User: What surface does this nanobody cover on its target, the globin-2 B chain of Anadara inaequivalvis?

Target: SKVAELANAVVSNADQKDLLRMSWGVLSVDMEGTGLMLMANLFKTSPSAKGKFARLGDVSAGKDNSKLRGHSITLMYALQNFVDALDDVERLKCVVEKFAVNHINRQISADEFGEIVGPLRQTLKARMGNYFDEDTVSAWASLVAVVQASL

Starting nanobody: EVQLLESGGGEVQPGGSLRLSCAASGFTLDDYPTSWYRQAPGKQREWVSYIMFGDFTSYAESVKGRFTISRDNAKNTLYLQMSSLRAEDTAVYYCAKSRRKSALRRSPEYYDVWGQGTLVTVKP

A model of the two together, with the target as the first chain:
Amino acid sequence: SKVAELANAVVSNADQKDLLRMSWGVLSVDMEGTGLMLMANLFKTSPSAKGKFARLGDVSAGKDNSKLRGHSITLMYALQNFVDALDDVERLKCVVEKFAVNHINRQISADEFGEIVGPLRQTLKARMGNYFDEDTVSAWASLVAVVQASL
Amino acid sequence: EVQLLESGGGEVQPGGSLRLSCAASGFTLDDYPTSWYRQAPGKQREWVSYIMFGDFTSYAESVKGRFTISRDNAKNTLYLQMSSLRAEDTAVYYCAKSRRKSALRRSPEYYDVWGQGTLVTVKP
Repeated sequence: SKVAELANAVVSNADQKDLLRMSWGVLSVDMEGTGLMLMANLFKTSPSAKGKFARLGDVSAGKDNSKLRGHSITLMYALQNFVDALDDVERLKCVVEKFAVNHINRQISADEFGEIVGPLRQTLKARMGNYFDEDTVSAWASLVAVVQASL
Repeated sequence: EVQLLESGGGEVQPGGSLRLSCAASGFTLDDYPTSWYRQAPGKQREWVSYIMFGDFTSYAESVKGRFTISRDNAKNTLYLQMSSLRAEDTAVYYCAKSRRKSALRRSPEYYDVWGQGTLVTVKP
């Protein structure tokens, strides 16, 4: 299947796995702060995503919006689960598919989920500074593609 | 002038240990990914390990658990602590500096400065 093919490509690419793990080590220093930054970057670039999150209240309030904080933290733990599964293709498929079910129920398409790559780039630039590299963005895009294939 | 100089090679019995050093000059070791490579006679140069900022490390599967990469930023020196050595570890060991500060690549073409190498011989 496409999901299996893409998951295997990620698990077998040692360079990309190192980029994912290294960058995750940077992003996860401040799980909540990074998650809020990622969501803020998404809302800047996707009015449709911002609209879908309107029932969380004022999403521009950042850390002062407790529902947005909760969602941001949940997203970061999902990413943690993906990174933790990088050496086990069946585990990666499992955690990705569980994550995808929640998004299918909200009618989020593969293309719409792919919109997160731009916000991830901006978040990576902000957190990594001089150590930012487009190869790292490509590695995250490959992982996002596995999720996209499950939607 | 950017330079890397390896030392610490020698002969050792199977199961033995060695510590390789790589003195860096002309750049700050902490700013760039740096790798150990090795090349056995008649073989292609093989990636062994790298380290980069934040002490992120990675190892080739064949050496994982037996080799440890580290650095001393005050001395601007990279190390490879090798233990449980096997005949298959016999090679010239090189240190190498990545061309870019953040790109983590195992292929040698991504490295722009190389040391002269230090020979490690593990007796059969």

Reply: It covers a helical stretch around the target's D15, D18, L19, M22 and V26, along with loop residues Y131 and D133 and nearby D135. Every structure and binding effect here is computed rather than measured. Numbering is sequential along each chain, not by an antibody scheme, and the template means the best design so far.

User: The binder's F53, in CDR2, rests against target M22, V26 and Y131. Does F53L make it a weaker binder?

Reply: Not weaker, just about equivalent in the prediction. Leucine keeps only target Y131, which binder D30 and M52 now also contact, perhaps compensating. The template keeps F53.

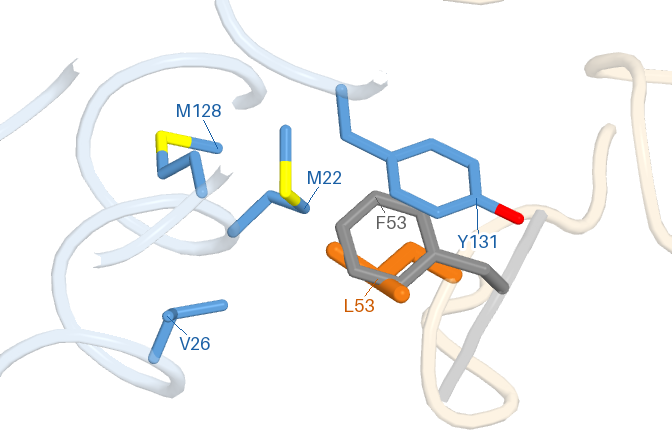
F53L near target M22, V26, M128 and Y131, with the old side chain gray, the new one orange and target residues blue. Throughout, dashed lines are the polar contacts of just the one model drawn; the text follows the consensus of the predictions, so the two can differ.

User: In CDR3, S102 touches target Y131 and hydrogen-bonds to D133, while binder R105 salt-bridges target D135. Does the S102G, R105K design bind more tightly than the template?

Reply: Yes, it is predicted to bind far more tightly, and becomes the template. Lysine keeps the bridge, while glycine only grazes the target. Glycine might let the loop settle more comfortably, but the contacts do not explain the gain, and neither substitution is isolated.

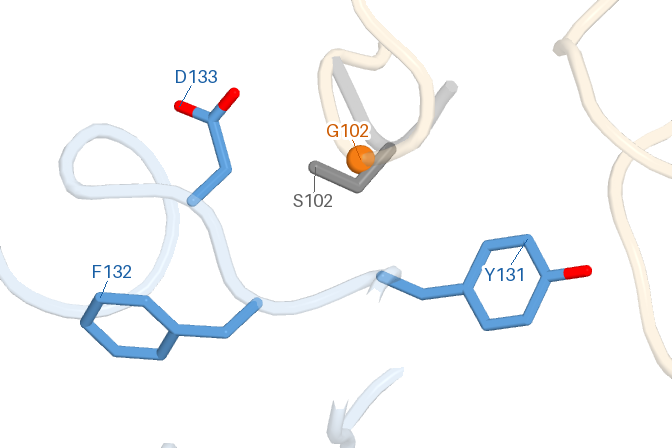
S102G beside target Y131, F132 and D133.

User: Binder A103 skims target D133 and D135. Up, down, or flat: binding after A103S?

Reply: Flat, as modelled. Serine meets both aspartates and hydrogen-bonds to D135, possibly just repaying the cost of displacing water. The template stays.

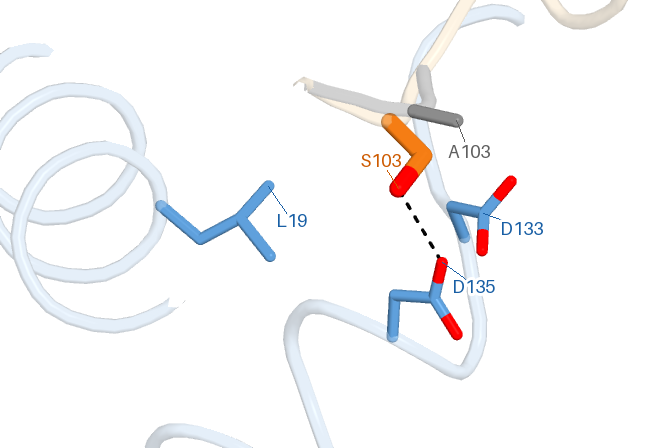
A103S with target L19, D133 and D135.

User: Binder F56 lies against target D18, R21 and M22, and binder L104 against D18, L19 and M22. Binder S58 hydrogen-bonds to target D18, and K105 pairs with target D135. Would F56H, S58Y, L104I and K105N together be a step backward?

Reply: Yes, predicted binding worsens greatly, so the template stays. No reliable pose emerges from which to read contacts. Disturbing the fit around target D18 is a plausible cause, but no single substitution can be blamed.

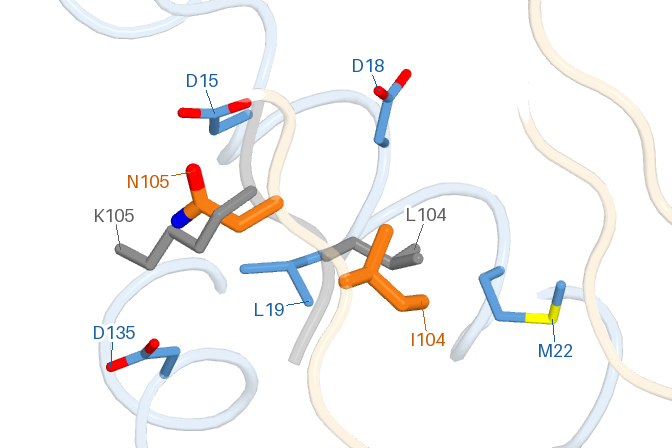
L104I and K105N with target D15, D18, L19, M22 and D135.

User: Binder R100, in CDR3, salt-bridges target D133 and D135. Comment on whether R100H favors or disfavors binding.

Reply: It disfavors predicted binding, and R100 stays. Histidine makes no lasting contact, and binder R106 loses target A14 and D15. Shorter and mostly neutral, histidine probably cannot hold the acidic pair.

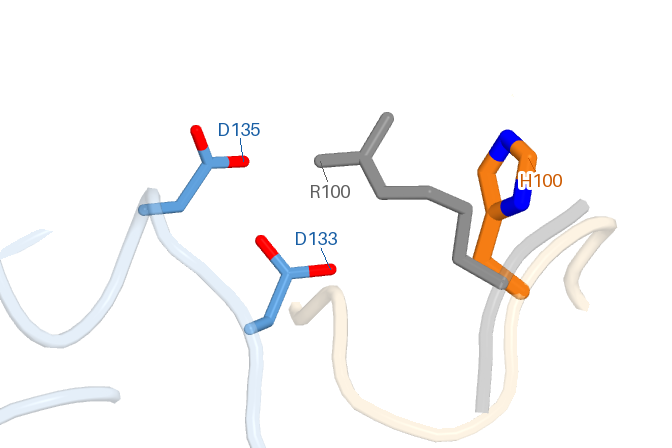
R100H beside target D133 and D135.

User: Binder D31, in CDR1, only brushes target Y131. Does D31Y weaken binding?

Reply: No, computed binding is about the same. Tyrosine also just brushes that ring, so its extra surface apparently goes unused. The template is unchanged.

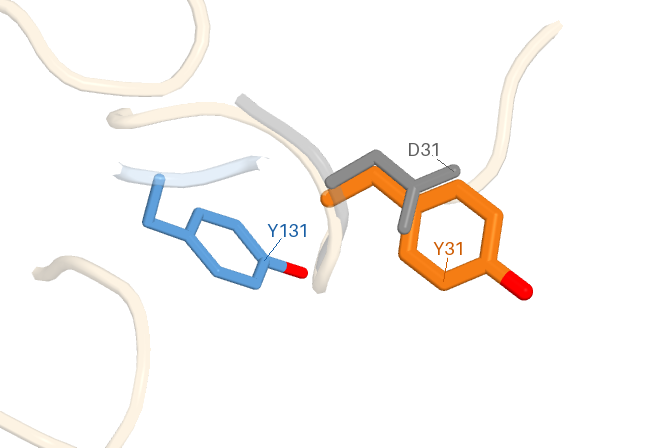
D31Y near target Y131.

User: Binder G54 has no stable contact, K101 leans on target Y131, and binder D31 and A103 make their light touches. Does combining D31E, G54R, K101R and A103S give tighter binding?

Reply: Yes, slightly tighter by prediction, and all four enter the template. S103 hydrogen-bonds to target D135, and binder D30 gains a backbone hydrogen bond to target Y131. R54 grazes target G25, V26 and V29, while E31 and R101 lightly touch target Y131. Small effects may be adding up, with none clearly responsible.

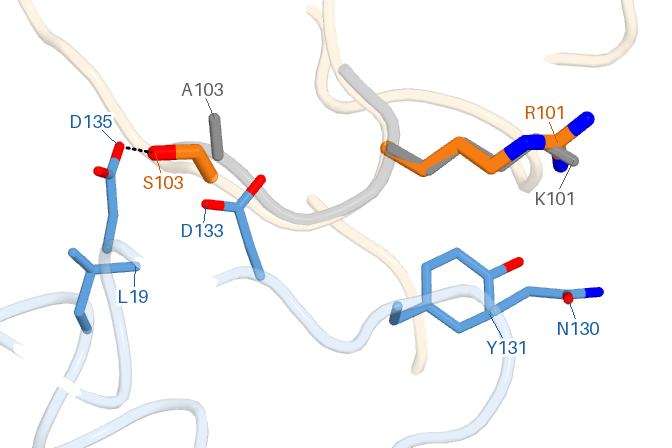
A103S and K101R with target L19, N130, Y131, D133 and D135.

User: Binder D30 now has that backbone bond, R100 bridges the acidic pair, R101 skims target N130 and Y131, and L104 covers target D18, L19 and M22. Up, down, or flat after D30M, R100K, R101V and L104M?

Reply: Down, in the prediction, so none is kept. K100 retains both bridges and V101 rests on target Y131, but M30 loses the backbone bond and M104 loses target L19. Either loss could matter, as could lysine's different geometry.

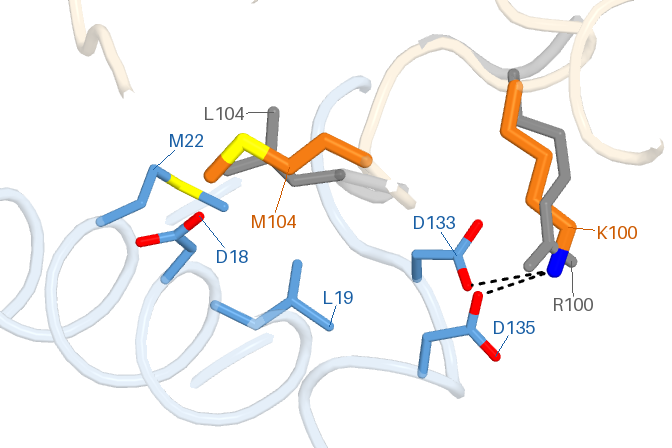
L104M and R100K with target D18, L19, M22, D133 and D135.

User: Binder M52, in CDR2, sits on target M22, and K105 bridges to target D135. Would M52V with K105N be a step backward?

Reply: No, the prediction is more like standing still, and the template holds. Valine has no steady partner, while asparagine hydrogen-bonds to target D15. Binder R106 gains a salt bridge there too, which may offset the lost one.

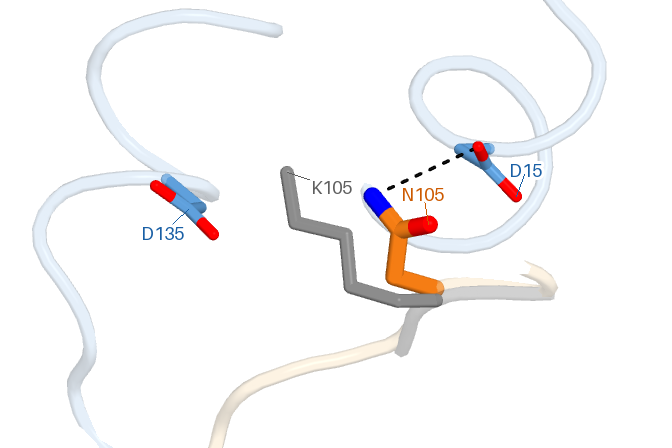
K105N with target D15 and D135.

User: Binder D30 bonds to target Y131, and S103 to target D135. Does D30S with S103R favor or disfavor binding?

Reply: It is predicted to do neither, leaving the template in place. S30 loses the backbone bond. R103 gains a salt bridge to target D135 as binder K105 loses its own, which suggests a simple exchange of partners.

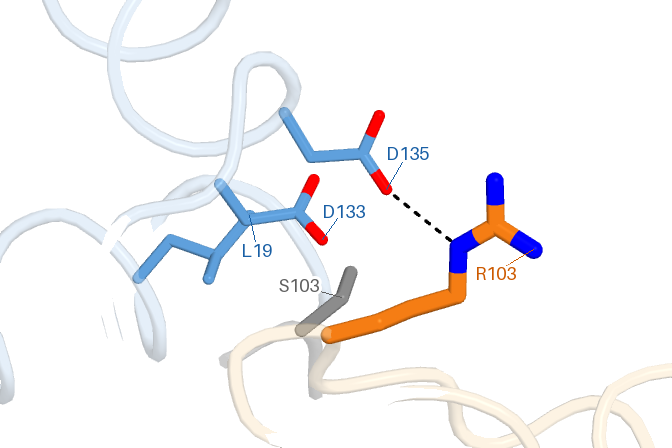
S103R near target L19, D133 and D135.

User: Given binder D30's backbone bond to target Y131, does D30S alone make a weaker binder?

Reply: Not weaker, just comparable as computed. That bond disappears, as does binder L104's contact with target M22, so the bond seems dispensable. The template retains D30.

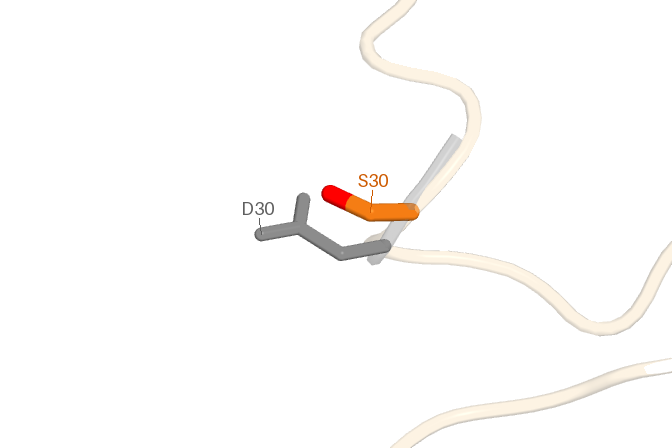
D30S, with no target residue close enough to draw.

User: Binder S103 and K105 both engage target D135. Does the S103Y, K105Y design bind more tightly than the template?

Reply: No, predicted binding is essentially unchanged, and neither is kept. Y103 lies against target D133, while Y105 touches target D15 and hydrogen-bonds to D135. Binder L104 loses target D18 and L19, perhaps cancelling those gains.

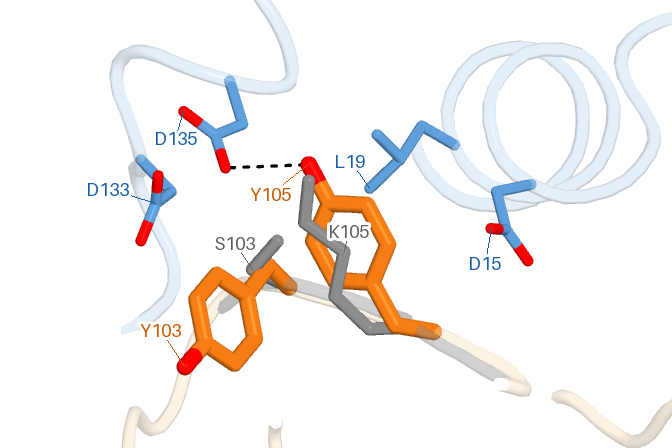
S103Y and K105Y with target D15, L19, D133 and D135.

User: Binder R54 skims target G25, V26 and V29, and R100 bridges target D133 and D135. Up, down, or flat after R54Y with R100Y?

Reply: Down, as modelled, so the template stays. Y54 settles on target V26, but Y100 only grazes target D133. The lost salt bridges are a likely cause, consistent with R100H, though this design does not separate the two substitutions.

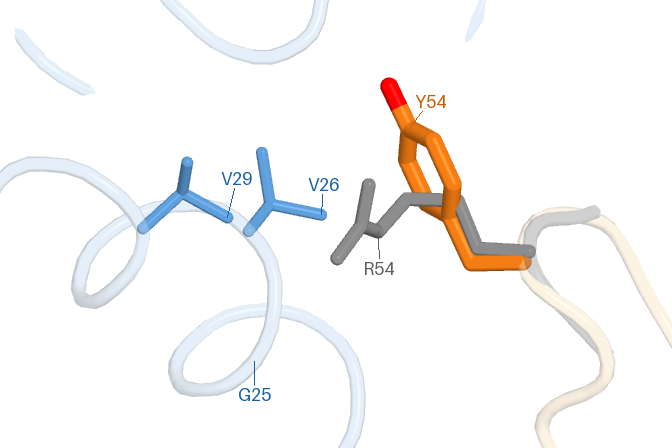
R54Y beside target G25, V26 and V29.

User: With binder R54 loosely touching that helix and K105 bridging to target D135, would R54I plus K105R be a step backward?

Reply: No, expected binding stands still, as does the template. Isoleucine meets target V26 and arginine keeps the bridge. Binder F53 loses target M22, V26 and M128, so one hydrophobic contact may come at the expense of others.

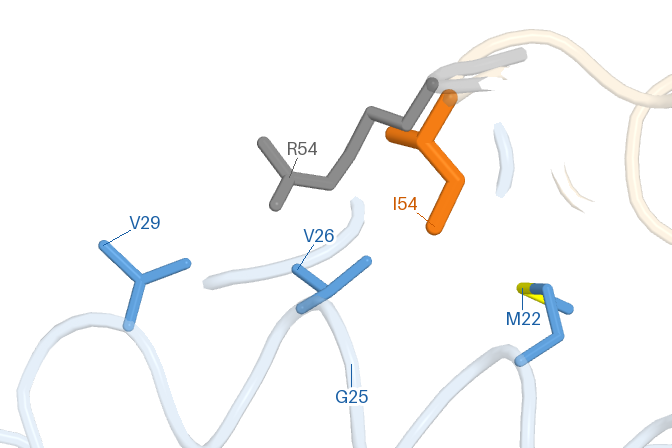
R54I near target M22, G25, V26 and V29.

User: Comment on whether R54V alone, at that same lightly touching position, favors or disfavors binding.

Reply: It does neither in the prediction, and R54 stays. Valine reaches target V26 while binder F53 loses target M22 and V26, apparently another even trade.

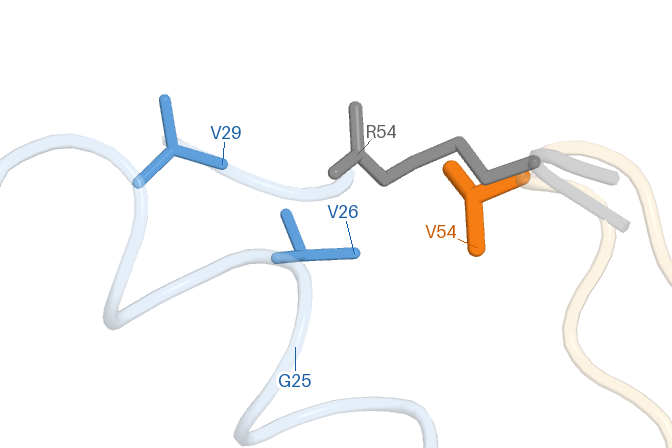
R54V with target G25, V26 and V29.

User: Binder M52 still rests on target M22. Does M52A weaken binding?

Reply: Not weaker; it is predicted to be slightly stronger, in fact, and becomes the template. Alanine hardly reaches target M22, binder F53 loses target M22 and M128, and binder S103 gains target D133. A smaller side chain may ease the fit, but the contacts offer no clear explanation.

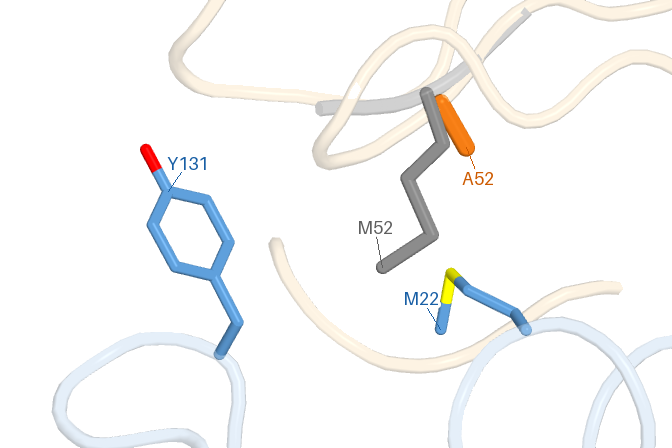
M52A beside target M22 and Y131.

User: Which design is best overall?

Reply: The one carrying D31E, M52A, G54R, K101R, S102G, A103S and R105K. It is predicted to bind far better than the start, with a confidently modelled interface.

Final nanobody: EVQLLESGGGEVQPGGSLRLSCAASGFTLDEYPTSWYRQAPGKQREWVSYIAFRDFTSYAESVKGRFTISRDNAKNTLYLQMSSLRAEDTAVYYCAKSRRRGSLKRSPEYYDVWGQGTLVTVKP

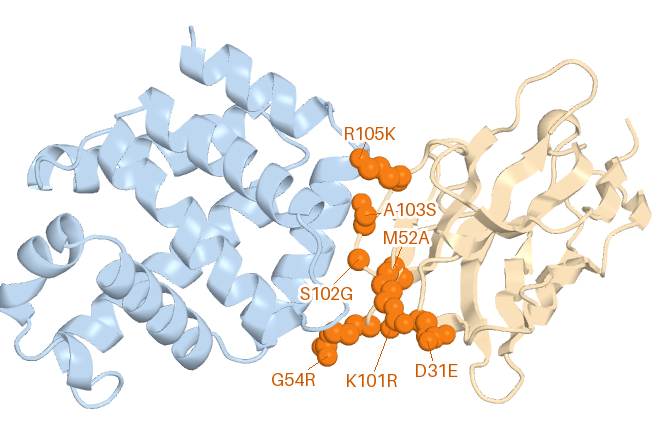
The whole final complex, with the target pale blue, the binder pale orange and side chains that differ from the start as orange spheres.

User: What does this target want from a binder?

Reply: The predictions favor positive and hydrogen-bonding side chains facing its aspartates, with hydrophobic ones between them. Binder R100, S103 and K105 serve the target's D133 and D135 patch, while binder Y50, S58 and R106 hold target D18. Binder F56 and L104 cover target M22, and F53 rests on target V26 and Y131.

In the binder, they favor arginine at 100, glycine at 102 together with lysine at 105 and, slightly, alanine at 52. Positions 31, 54, 103 and 105 tolerate varied side chains, and added contacts there often bring no predicted gain. The predictions argue against histidine or tyrosine at 100, and suggest caution with 56, 58 and 104, although the evidence for those three comes only from combined substitutions.